A lone phenylalanine sits among the mostly charged and polar side chains of a helical site on a DUF465 domain-containing protein from Chloracidobacterium. That protein is the target here, and the binder is a nanobody.

The target sequence: MSLATLEALRQQLFQTHAEYRSLVREHQRAEARLQEILALSHPRPDEIEESALLKRRKLYLKDRMEEILRRHQVEVAV

The starting nanobody: QGQLVESGGGLVQPGGSLRLSCADAGDLFTLFVMAWYRQAPGKERELVARILTSGYAIYADFVKGRFTISRDNAKSTLYLQMNSLKPEDTAMYYCARKLFDDEPYAYWGQGTRVTVSA

Every structure and outcome below is a computer prediction, untested by experiment. Residues are numbered sequentially along each chain, without an antibody numbering scheme. Each round changes the binder and compares it with the parent sequence, meaning the best design so far.

What happens with Leu99→Phe + Glu103→Gln + Tyr107→Phe, all in the binder's CDR3 loop? Leu99 rests against target Arg10, Glu103 forms salt bridges with target Arg10 and Lys62, and Tyr107 touches target Glu7. Predicted affinity is lower, and the variant cannot be placed reliably. Removing the charge behind those salt bridges is a plausible cost, though any of the changes could contribute.

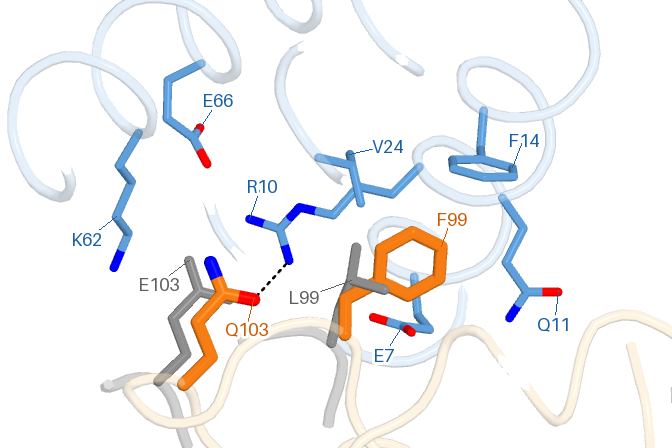
Leu99→Phe and Glu103→Gln near target Arg10, Lys62 and Glu66, with old side chains gray, new ones orange and target residues blue. These views use one predicted model apiece and draw its polar contacts as dashes; the discussion ignores those that don't recur across predictions.

How does Tyr56→Val + Phe100→Trp fare? Tyr56, in CDR2, lies against target Gln35, while Phe100 nestles among target Arg10, His27, Lys62 and Met65. The predicted effect is strongly negative, with no dependable binding geometry. Tryptophan may be too bulky for that space, or valine too short to replace the tyrosine.

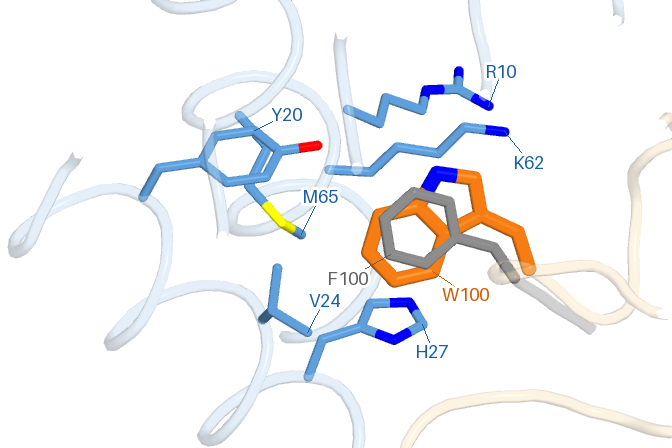
Phe100→Trp among target Arg10, His27, Lys62 and Met65.

What about Leu28→Ile + Lys98→Arg + Pro104→Glu? Leu28, in CDR1, contacts target Gln11, Phe14 and Gln15, whereas Lys98 and Pro104 only graze target Glu7 and Leu3, respectively. Predicted affinity is much lower, and the complex is too uncertain to read contacts from. Losing proline might loosen CDR3, but this round cannot separate the changes.

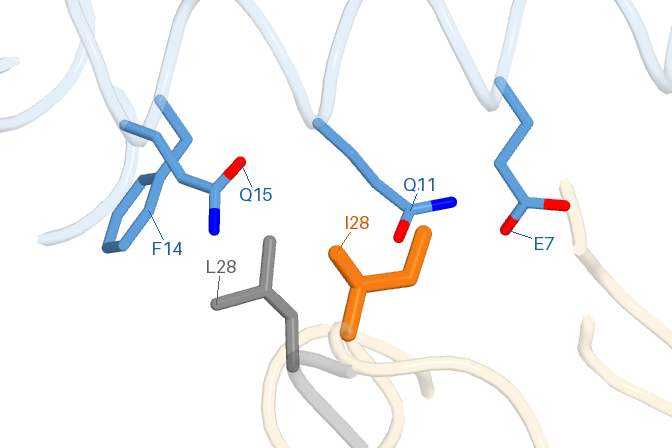
Leu28→Ile by target Gln11, Phe14 and Gln15, with the variant laid onto the parent's pose.

What does Asp102→Glu do to a CDR3 residue that forms a salt bridge with target Lys62? Predicted affinity is about the same, so the parent sequence stays. The longer side chain keeps that bridge, adds another to target Lys58 and hydrogen bonds to target His27. It also approaches the target's Glu31, where repulsion may cancel the gains.

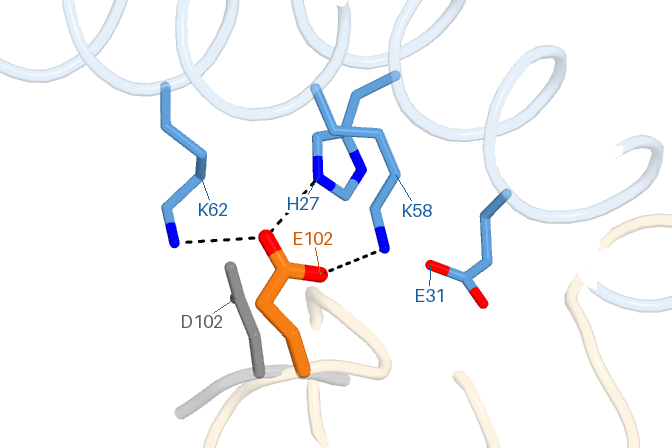
Asp102→Glu with target His27, Glu31, Lys58 and Lys62.

How does the binder respond to Phe32→Leu + Phe100→Ser? Phe32, in CDR1, leans on target Glu7 and Gln11, and Phe100 fills the space around target His27 and Met65. The predicted effect is sharply negative, and no convincing arrangement emerges. Smaller side chains probably cover less of the surface these rings occupy, although the share of each change is unknown.

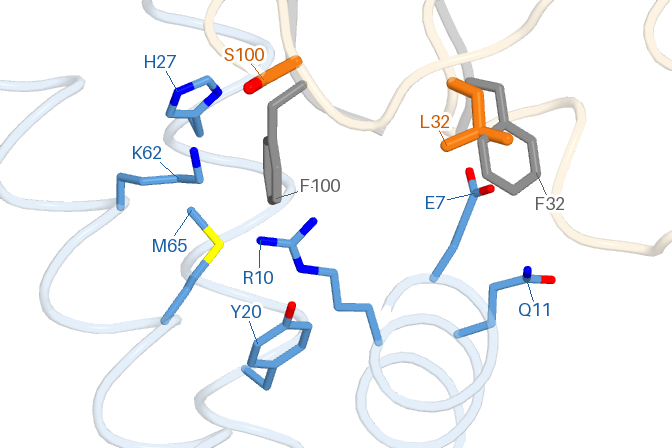
Phe32→Leu and Phe100→Ser, overlaid on the parent's pose, near target Glu7, Gln11, His27 and Met65.

What comes of Ala106→Thr, where a small CDR3 side chain touches target Leu3 and Glu7? Predicted affinity is higher, and this variant becomes the parent sequence. Threonine keeps those contacts and adds a hydrogen bond to target Glu7. Its hydroxyl is a natural partner for a carboxylate, which likely explains the gain.

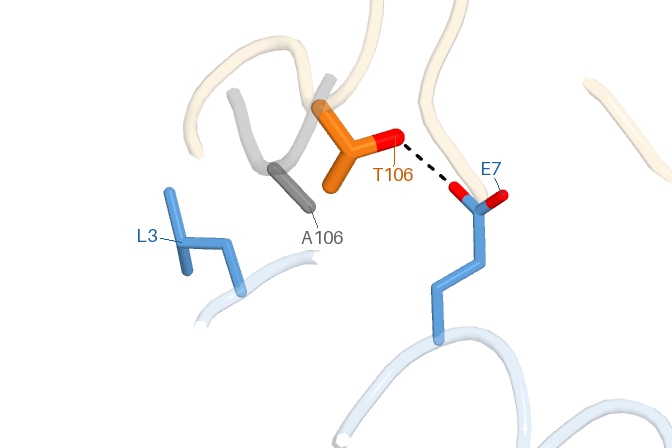
Ala106→Thr beside target Leu3 and Glu7.

And Asp101→Glu? The binder's aspartate lies against target Glu31, bringing like charges close together. The predicted effect is roughly neutral, and the change is not kept. Glutamate still touches Glu31 but no longer crowds its charge. That looks favorable, so the contacts alone do not explain the flat result.

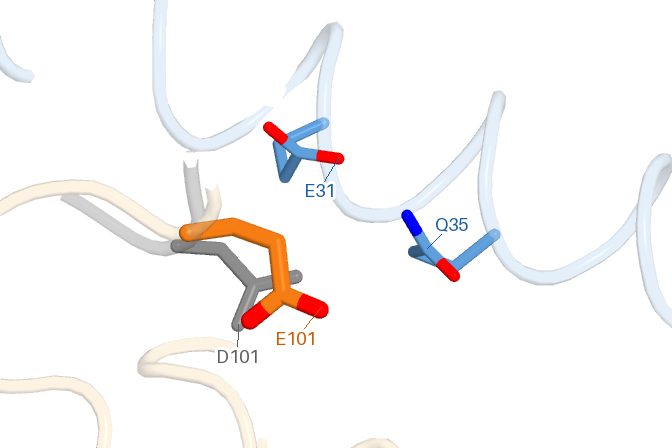
Asp101→Glu next to target Glu31 and Gln35.

What does Leu28→Ile do by itself? In the current parent sequence, the leucine touches target Gln11 and Gln15. The predicted effect is positive, and Ile28 is carried forward. It stays against Gln15 and makes a backbone hydrogen bond to Gln11. The binder's neighboring Asp27 also hydrogen bonds to Gln11, though it nears the like charge of target Glu7. Isoleucine branches close to the backbone and may settle the loop differently. The earlier loss involving this change therefore probably reflects its companions or the different parent.

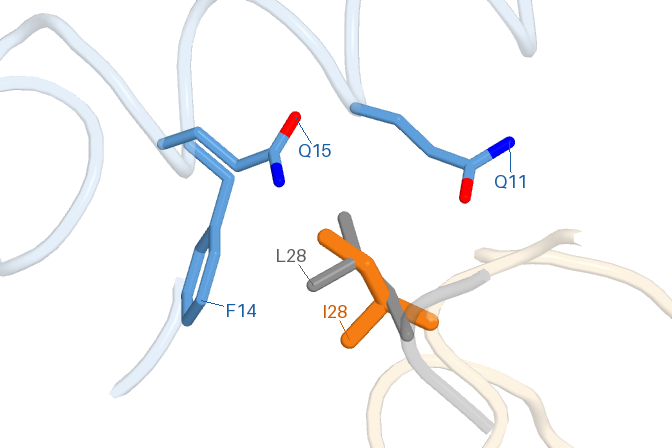
Leu28→Ile alongside target Gln11, Phe14 and Gln15.

Where does Thr30→Tyr + Thr106→Lys lead? Thr30, in CDR1, just brushes target Gln28, while Thr106 touches target Leu3 and Ala4 and hydrogen bonds to target Glu7. Predicted affinity is far lower, with no trustworthy placement. Lysine might seem a good match for Glu7, but both replacements are much larger than threonine, and either could crowd the interface.

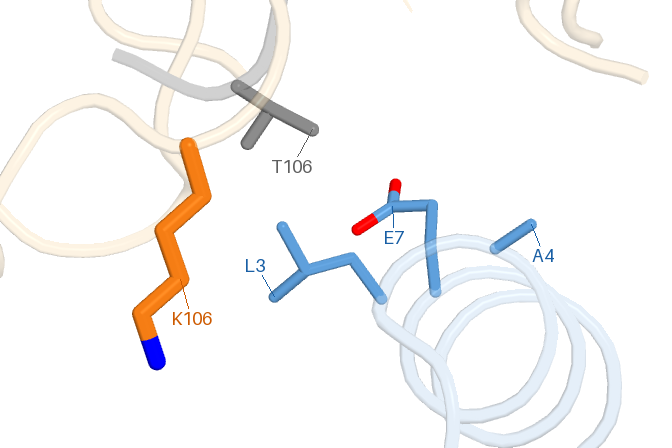
Thr106→Lys near target Leu3, Ala4 and Glu7.

How about Ile28→Leu + Thr106→Glu? Ile28 has its backbone hydrogen bond to target Gln11, and Thr106 its bond to target Glu7. Here the predicted effect is heavily negative, and the binder's position is unresolved. The round undoes a favorable change and puts an acid near the acidic Glu7, so both may hurt.

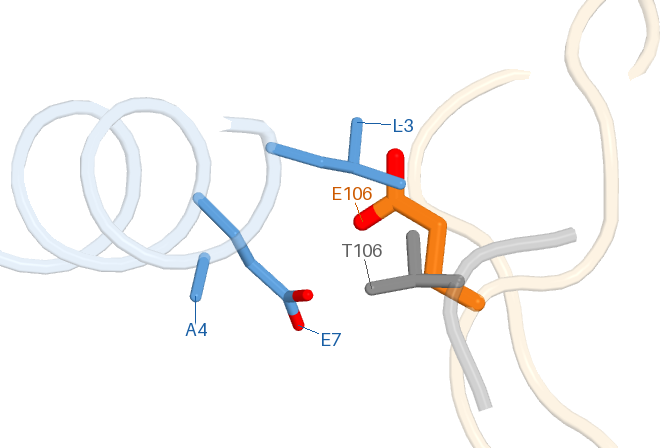
Thr106→Glu near target Leu3, Ala4 and Glu7.

What follows from Tyr56→Phe + Asp101→Glu? Tyr56 lies along target Gln35 and Glu36, and Asp101 still sits close to target Glu31. Predicted affinity is higher, and both changes join the parent sequence. Phe56 keeps the tyrosine's contacts and also reaches target Ala39, while Glu101 touches Glu31 without the close approach of charges. Since Asp101→Glu alone is neutral in an earlier parent, the more hydrophobic ring may be what helps, but the pair could also act together.

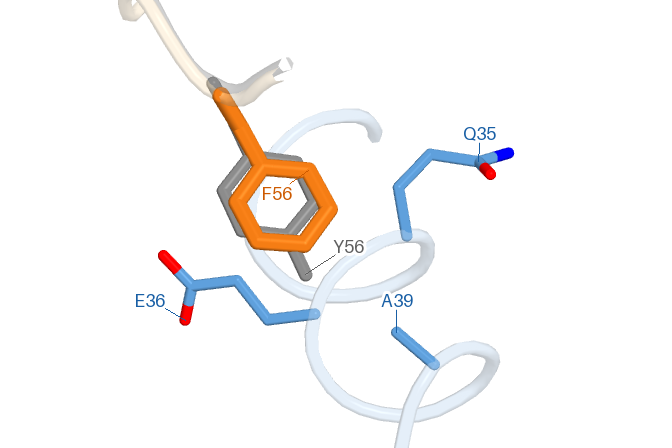
Tyr56→Phe with target Gln35, Glu36 and Ala39.

What is the effect of Leu31→Met, at a CDR1 residue resting on Phe14, the target's lone phenylalanine? The predicted effect is negative, so leucine stays. Methionine touches target Gln11 as well as Phe14, but elsewhere binder Phe56 loses target Ala39 and binder Thr106 loses target Leu3. The longer, more flexible chain may shift how the whole nanobody sits.

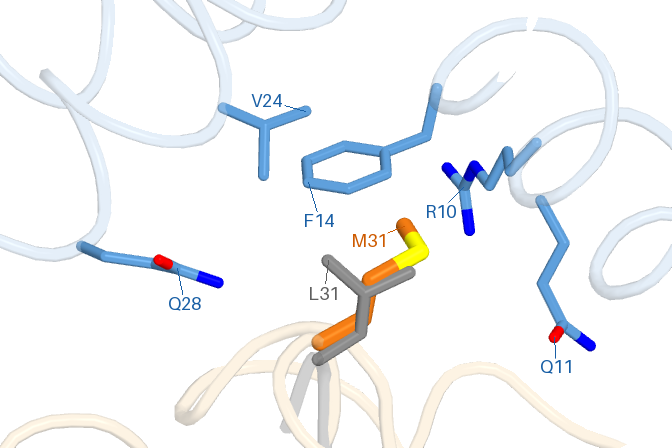
Leu31→Met among target Gln11, Phe14 and Val24.

How does Phe32→Thr play out, given that the ring lies across target Glu7 and Gln11? Predicted affinity comes out much lower. Threonine scarcely reaches Glu7. Binder Ile28 now rests against Gln11, but loses its backbone hydrogen bond there and its contact with target Gln15. The ring seems both to cover the helix and to position the rest of CDR1.

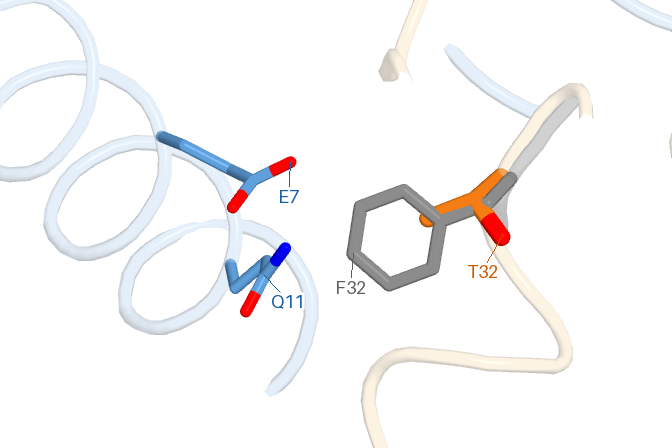
Phe32→Thr facing target Glu7 and Gln11.

What happens with Leu31→Ser + Pro104→Leu + Thr106→Ser? Leu31 contacts target Phe14, Pro104 and Thr106 touch target Leu3, and Thr106 also bonds to target Glu7. The predicted effect is strongly negative, leaving no reliable picture of the complex. Serine could in principle keep the hydrogen bond, so lost hydrophobic contact or a reshaped CDR3 seems a likelier cause.

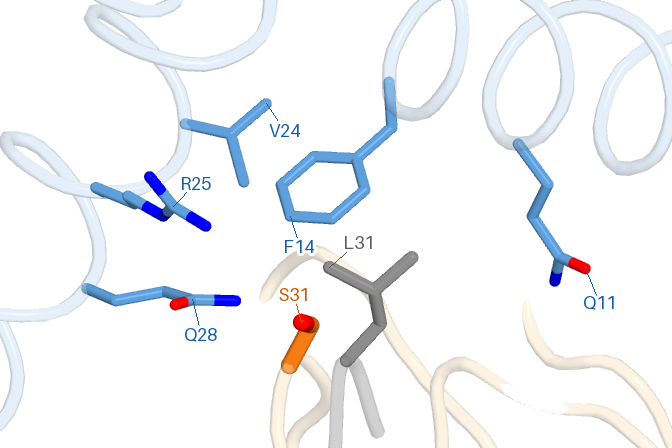
Leu31→Ser with target Gln11, Phe14, Val24 and Gln28.

What does Asp27→Thr + Thr53→Ser + Leu99→Phe bring? Asp27 touches target Gln11, Thr53 in CDR2 meets target Gln28, and Leu99 lies against target Glu7 and Arg10. Predicted affinity is higher, making this the parent sequence. Phe99 extends the leucine's contacts to target Gln11, while Thr27 and Ser53 only skim the surface. Binder Thr30 gains a backbone hydrogen bond to target Gln28 and binder Leu52 reaches target Ala32, although the binder's Phe56 and Thr106 give up some contact. The larger ring may help, as may removing an acid near Glu7, but neither is tested alone. Phe99 also appears in the first round, so its value may depend on its company.

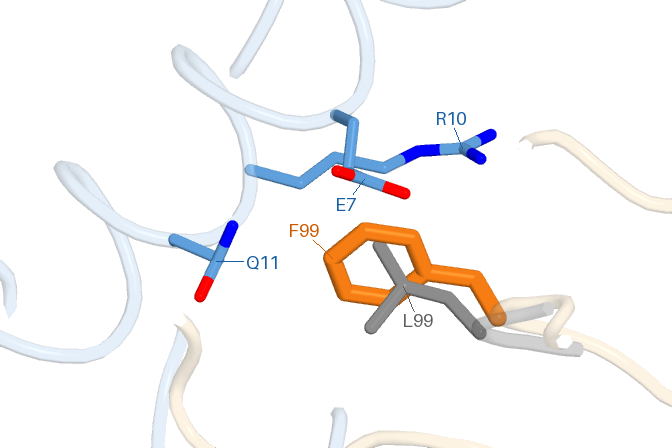
Leu99→Phe beside target Glu7, Arg10 and Gln11.

What about Val33→Thr, at a CDR1 position with no consistent target contact? Predicted affinity is essentially unchanged, and valine stays. Threonine makes no lasting contact either, which probably explains the result. Nearby, binder Arg50 gains a hydrogen bond to target Gln35 as binder Glu101 loses touch with it.

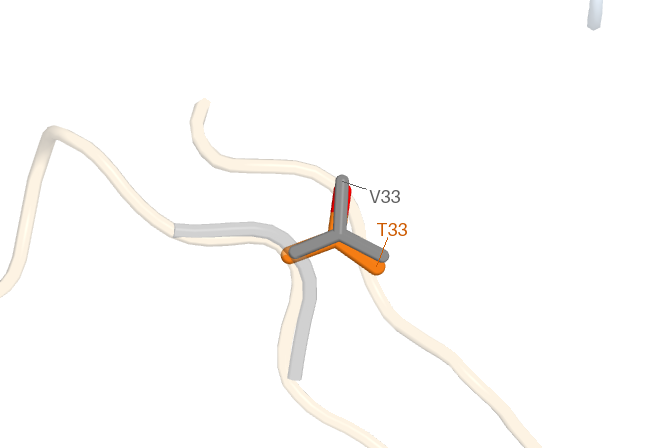
Val33→Thr, with no target residue close enough to draw.

The best design overall carries Asp27→Thr + Leu28→Ile + Thr53→Ser + Tyr56→Phe + Leu99→Phe + Asp101→Glu + Ala106→Thr. Its predicted affinity is much higher than that of the starting nanobody, and its interface is modelled with confidence.

Its sequence: QGQLVESGGGLVQPGGSLRLSCADAGTIFTLFVMAWYRQAPGKERELVARILSSGFAIYADFVKGRFTISRDNAKSTLYLQMNSLKPEDTAMYYCARKFFEDEPYTYWGQGTRVTVSA

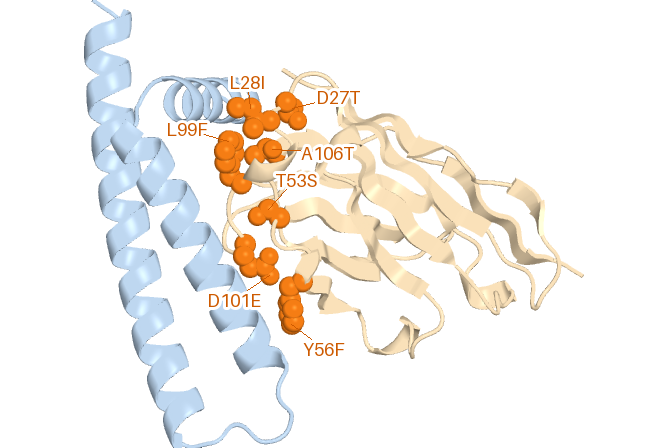
The whole final complex, with the target pale blue, the binder pale orange and side chains that differ from the start as orange spheres.

So what does this target want? The predictions favor hydrophobic side chains along the target helix bearing Glu7, Arg10, Gln11 and Phe14: isoleucine at binder position 28, leucine at 31 and phenylalanine at 32, with weaker evidence for phenylalanine at 99. The best design also keeps binder Phe100 against target His27, Lys62 and Met65, and gathers the binder's Leu52, Phe56 and Ile58 around target Gln35.

Around these contacts, the predictions favor matched polar partners. Target Glu7 takes a salt bridge from binder Arg97 and a hydrogen bond from a compact threonine at binder position 106. Acids at binder positions 102 and 103 meet target Lys62, with the latter also reaching target Arg10.

The clearest things to avoid in the binder are threonine in place of the ring at 32 and methionine at 31. Resizing Phe100, neutralizing Glu103, replacing Pro104 and putting a long charged residue at 106 also look unfavorable in the predictions, though each is seen only alongside other changes.